A phenylalanine projects from a helix of the target, an anti-sigma regulatory factor from Eubacteriales, and the binder, a 120-residue nanobody, gathers side chains around it. The structures and binding effects described here are model predictions, and experiments might show otherwise.

Target: MSGNFDEITINLPKKAEYLSFVRLTVSGLVSKIGFDIDTVEDIKVVVSEICSRIVSSDCDPNQYYDIKFKLYKDGFQAVFKVPHCLAQCLFEGDSGEFAKAIISSLTDEFSITCSDNCIITIGKNLGDSVNG

Starting nanobody: EVQLVESGGGLVKPGGSLRLSCAASGFAVGDVPKAWFRQAPGKEREFVSAISPLGAFEYADSVKGRFTISRDNAKNSLYLQMNSLRAEDTAVYYCAAQVRNDDDIQTIYWGQGTLVTVSS

Computed backbone of the complex, before any changes:
């Protein structure tokens, strides 16, 4: 994914009651990119999984988290900037390996890159669509 | 009540094949992410394969090209076809599913496991 994009950031409490809001937001944001309905559902599963893990984690005292959405003409990214301590525990154990496998299977990009904080990025390209 | 019951394990020679089954109850298998894991004696449980609700799949590098995950929504079941089996595939194989609970939190449920032994 490259070129111009719109960027939308939301800040949410770490509460399960807002997970449905996140799924609705993702649906609304990606509906105009041209993904088929199955791909939209896949993106919702991925974003919801990461958010669910952030909400459920005890590793981080922060009460809020951010999601940054990047909307390209030919793709979508969701970016999570998290403290190093949260990133370390977010995908631990069998549960974490299951989650990473599902995220990888549903996305074109999945990375966790750490410096001062850790950046979790998932991305989906507009699939097999050709100018037509 | 969510339940997952594995079957189909057994003793097989290297190079052989087995098909594992996982019968699910308490949820529709087609609506959730589901996976196979395995645990060899003295080792941590490791990921084998997963399939999304809409059919996207993933495999551990060690099993790519030899194992195939599939599902049958009518029978509410998950399967793992294992070909070209090797001694290192010896493990207890577990079926797992991610089911969203009442608080909209996804929880993983595990089966009891089925033993696969690959030996001469």

Numbering runs sequentially along each chain and follows no antibody scheme. The phenylalanine is target F98, and it meets binder P33 and A35 of CDR1 and A96, Q98 and I108 of CDR3. Framework residues F37, R45 and W110 lie against target D94, while binder D104 forms a salt bridge with target R23. Each mutant is made from, and compared with, the best design so far, called the reference.

## Mutant 1: I105->L

Binder I105, in CDR3, rests against target A16. The mutation I105->L is predicted to stabilize the complex, and this mutant becomes the reference. Leucine keeps the same partner, so the contacts do not explain the gain. Moving the branch point away from the backbone may allow an easier fit.

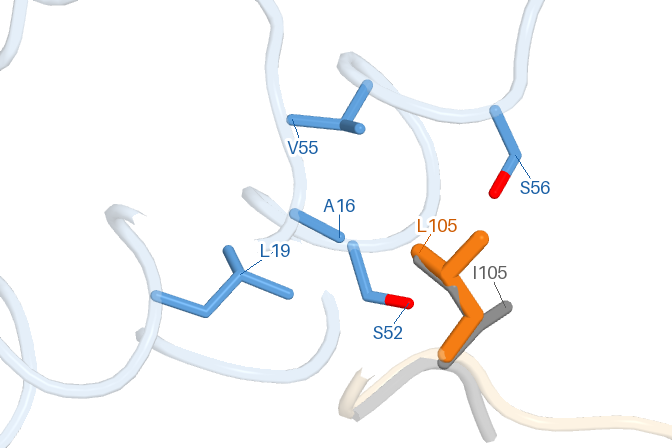
I105->L with target A16, L19, S52, V55 and S56, showing the old side chain in gray, the new one in orange and target residues in blue. Each close-up shows one of several predicted models, with close polar atoms joined by dashes; the text counts only contacts that most of the models share.

## Mutant 2: Q98->T

In the reference, Q98 of CDR3 lies against target F98. With Q98->T, modelled binding is essentially unaffected, and glutamine stays. The shorter threonine only grazes target E49 and F98, but binder Q106 gains a hydrogen bond to E49, and binder R100 and L105 meet target R23 and V55, respectively. These gains may offset the lost packing.

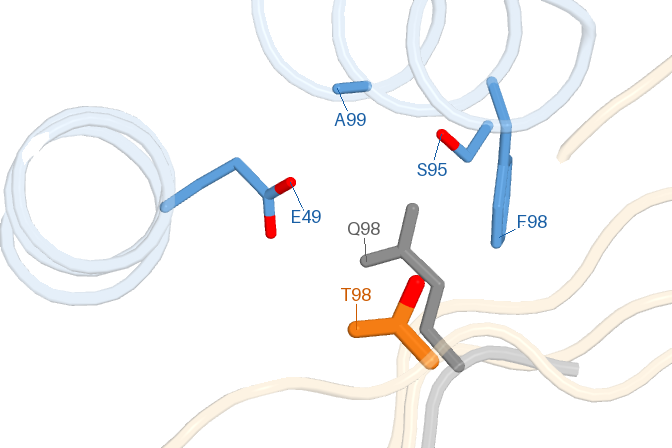
Q98->T with target E49, S95, F98 and A99.

## Mutant 3: A56->P

A56, in CDR2, contacts target S105. When you put A56->P into the binder, predicted affinity falls, and the mutation is set aside. The mutant has no reliably placed complex to inspect. Proline restricts the backbone and removes an amide hydrogen, either of which could disturb this loop.

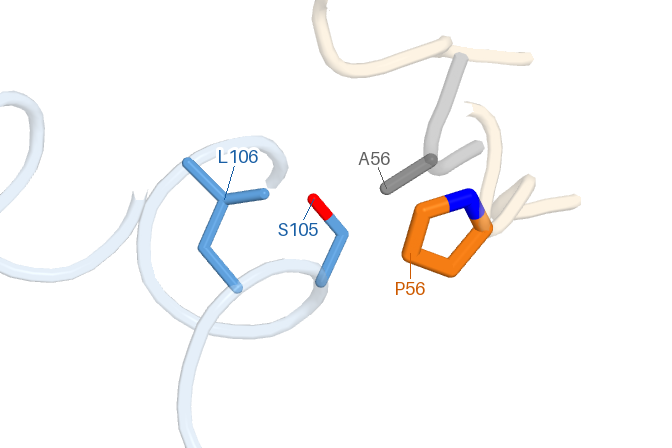
A56->P with target S105 and L106.

## Mutant 4: L54->R

L54 of CDR2 lies at the fringe of an acidic patch, target D38, E41 and D42. The computed interface for L54->R is likely better than that of the reference, and arginine is carried forward. It lies along D38 and forms salt bridges with D38 and D42. A long, positive side chain presumably suits these carboxylates, to which leucine offers no complementary charge.

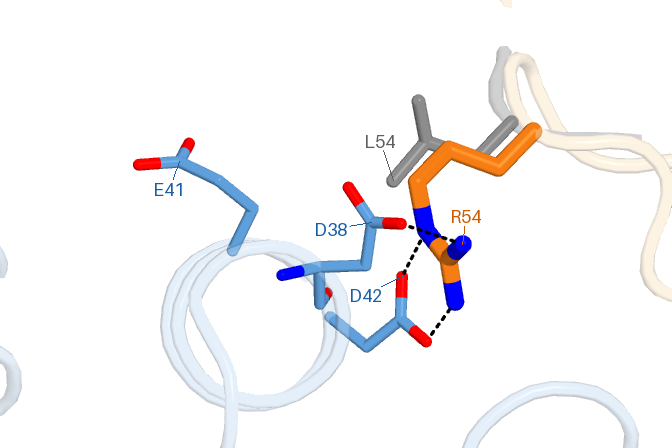
L54->R with target D38, E41 and D42.

## Mutant 5: Q106->L

Q106, in CDR3, makes only glancing contact with target E49. In the model, Q106->L stabilizes the complex, so it joins the reference. Leucine packs against target E49 and S52, with a backbone hydrogen bond to that serine. Elsewhere, binder Q98 gains a hydrogen bond to E49, and binder E58 and L105 reach target S105 and V55, respectively. Leucine probably helps seat CDR3 along the helix.

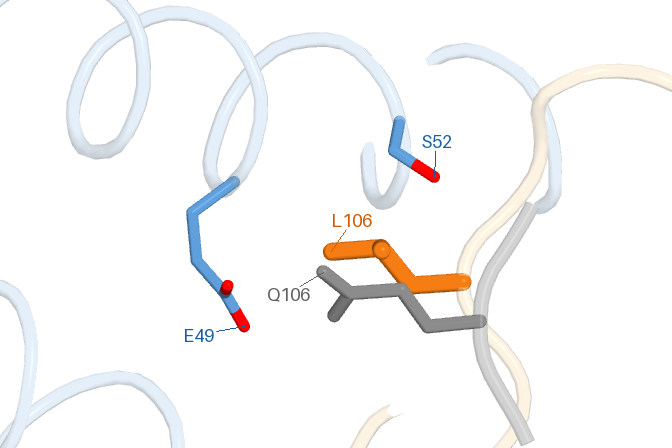
Q106->L with target E49 and S52.

## Mutant 6: D103->N

D103 of CDR3 just brushes target A16. When D103->N removes its charge, predicted binding is about the same, and the reference stands. Asparagine sits just as loosely by A16, suggesting that charge matters little at this peripheral position.

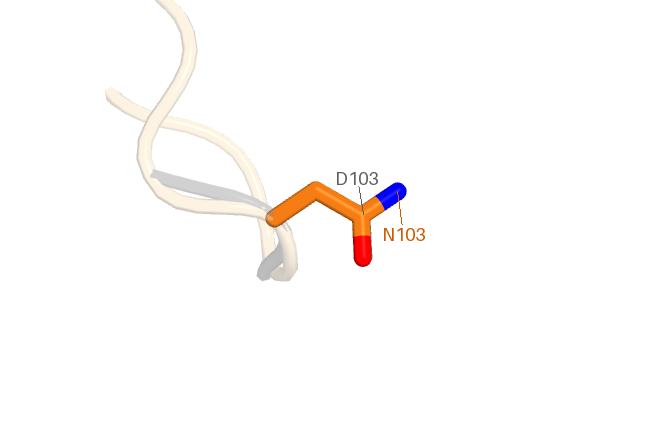
D103->N, with no target residue near enough to draw.

## Mutant 7: Q98->W

Binder Q98 now hydrogen bonds to target E49 as well as touching F98. When you introduce Q98->W, expected affinity falls steeply, so glutamine is kept. No dependable binding arrangement emerges. Since the smaller threonine is tolerated in an earlier reference, the bulk of the indole ring is a likelier cause than the loss of glutamine alone.

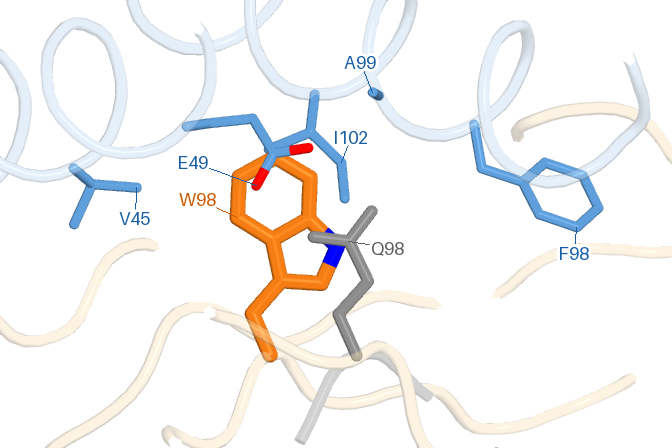
Q98->W with target V45, E49, F98, A99 and I102.

## Mutant 8: A96->E

At the base of CDR3, A96 touches target F98. The modelled interface for A96->E is likely far worse than that of the reference, and alanine remains. The position of the mutant on the target is uncertain. Glutamate probably crowds F98 and buries a charge beside its nonpolar ring.

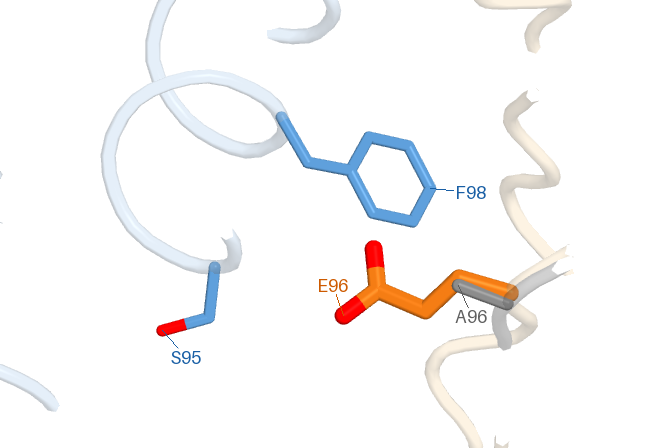
A96->E with target S95 and F98.

## Mutant 9: I51->Y

I51, in CDR2, scarcely reaches target I102. The mutation I51->Y is predicted to destabilize the complex severely and is dropped. Tyrosine finds no consistent partner on the target, although binder R100 gains contact with target R23. These changes do not account for so large a loss. The rigid ring may disrupt packing within the nanobody itself.

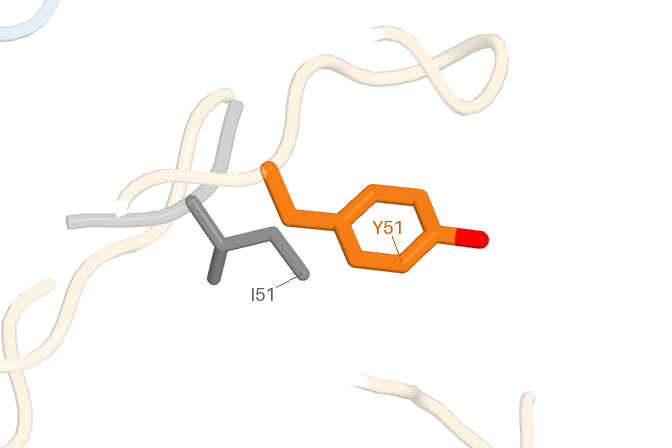
I51->Y, with no target residue close enough to show.

## Mutant 10: A50->L

A50 of CDR2 lightly touches target A101 and I102. With A50->L, computed binding suffers, and the reference is retained. Leucine packs against target F98, A101 and I102, and binder R100 and L106 gain contacts with target R23 and S48, respectively. However, binder P33 and Q98 both lose their packing on F98. The larger side chain seems to win its contacts by displacing more useful ones.

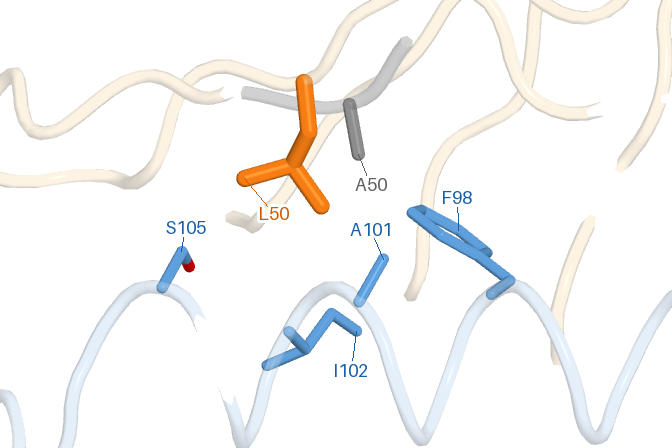
A50->L with target F98, A101, I102 and S105.

## Mutant 11: A50->G

The mutation A50->G removes the methyl group of the same alanine, near target A101 and I102. When you make this change, predicted affinity drops sharply, and alanine again stays. The model gives no trustworthy pose. Glycine may leave a cavity or loosen the backbone, and together with the leucine result this suggests a narrow size preference.

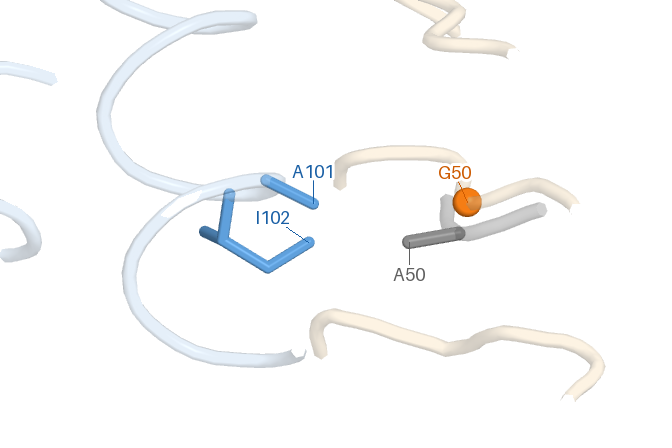
A50->G with target A101 and I102.

## Mutant 12: E58->L

E58, in CDR2, lies across target A101, S104 and S105. For E58->L, the predicted interface is likely much poorer than that of the reference, so glutamate is retained. The new contacts cannot be assigned with confidence. A polar side chain may suit the two serines better than a branched hydrocarbon does.

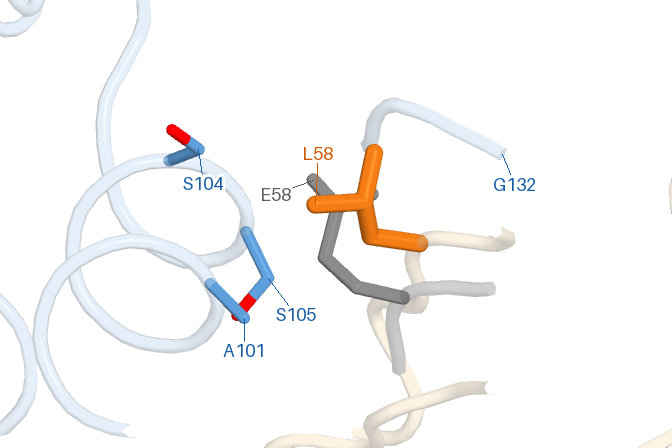
E58->L with target A101, S104, S105 and G132.

## Mutant 13: A35->F

A35 of CDR1 sits directly against target F98. The computed outcome of A35->F is a strongly destabilized complex, and the mutation is not kept. The nanobody finds no well-defined placement. The added ring probably competes for the space that the target's own phenylalanine fills.

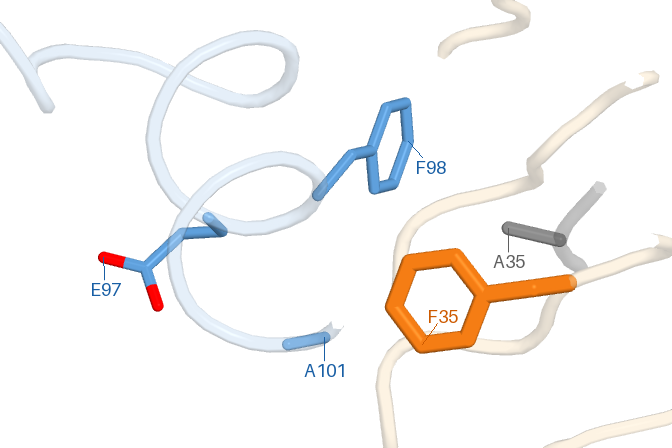
A35->F with target E97, F98 and A101.

## Mutant 14: I51->M

Binder I51 still has only marginal contact with target I102. With I51->M, predicted binding improves greatly, and this mutant becomes the reference. Methionine also only skims I102, but nearby binder P53 now packs against target V45. The benefit may therefore be indirect: a flexible, unbranched chain could settle CDR2 in a way that neither isoleucine nor tyrosine allows.

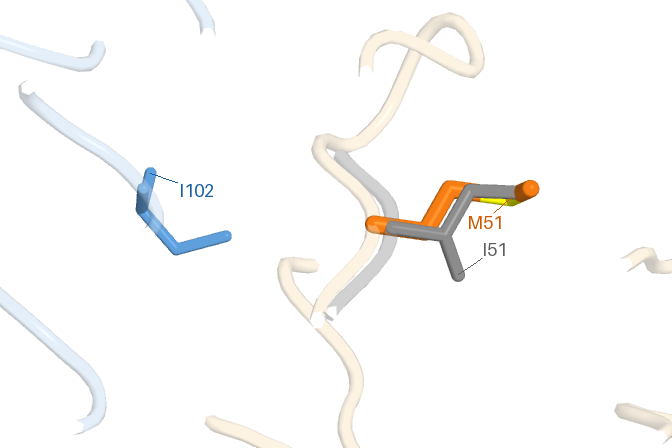
I51->M with target I102.

## Mutant 15: A56->G

Binder A56 continues to rest on target S105. When you put A56->G into the nanobody, modelled affinity falls a long way, so alanine is kept. Glycine retains only a trace of the S105 contact. Lost packing and a more mobile loop may both contribute.

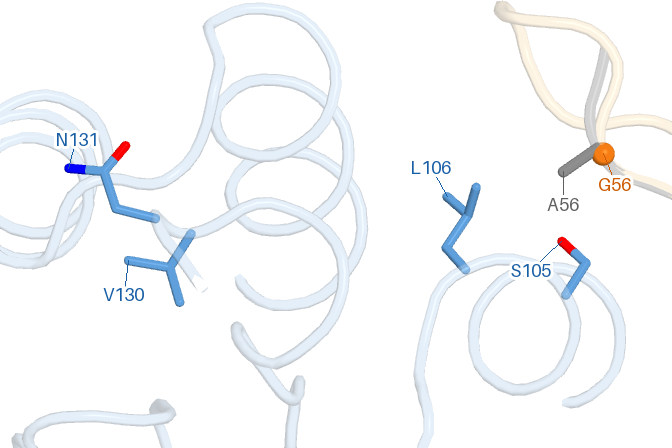
A56->G with target S105, L106, V130 and N131.

## Mutant 16: A56->H

The mutation A56->H gives the same position beside target S105 an imidazole ring. The computed interface is likely on a par with that of the reference, which stays as it is. Histidine contacts target S105 and L106, with no clear net benefit. Given the proline and glycine results, ordinary backbone behavior and contact with S105 seem to matter more here than small size.

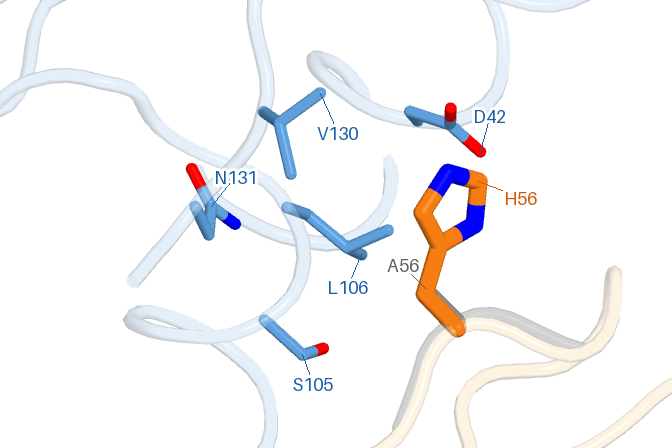
A56->H with target D42, S105, L106, V130 and N131.

## What the target wants

The best design overall is mutant 14, which combines I51->M, L54->R, I105->L and Q106->L. It is predicted to bind far better than the starting nanobody, and its interface is modelled with confidence.

Final nanobody: EVQLVESGGGLVKPGGSLRLSCAASGFAVGDVPKAWFRQAPGKEREFVSAMSPRGAFEYADSVKGRFTISRDNAKNSLYLQMNSLRAEDTAVYYCAAQVRNDDDLLTIYWGQGTLVTVSS

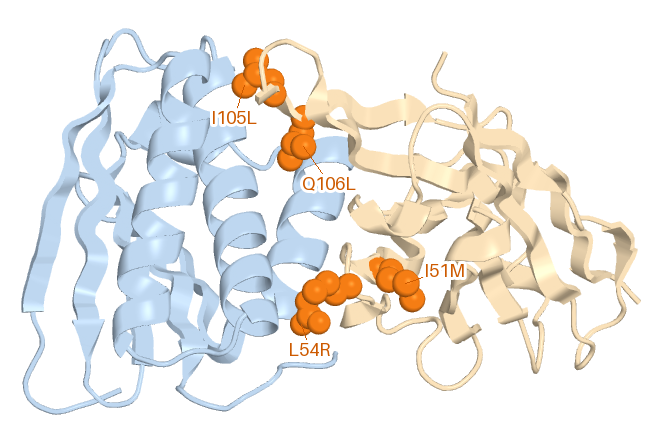
The whole final complex, with the target in pale blue, the binder in pale orange and the side chains that differ from the start as orange spheres.

The predictions favor a binder that surrounds target F98 while leaving it room. Alanines at binder positions 35, 50 and 96 line this pocket, together with P33, Q98 and I108. Framework F37, R45 and W110 cover target D94, and binder D104 pairs with target R23, although no mutant tests these residues.

Around this core, the model prefers arginine at binder position 54, facing target D38 and D42, and leucines at 105 and 106, against target A16, V55, E49 and S52. Within CDR2 it also favors flexible methionine at 51, alanine or histidine at 56, and glutamate over leucine at 58. The binder changes it disfavors are large side chains at 35, 50 and 98, glutamate at 96, tyrosine at 51, glycine at 50 or 56, and proline at 56.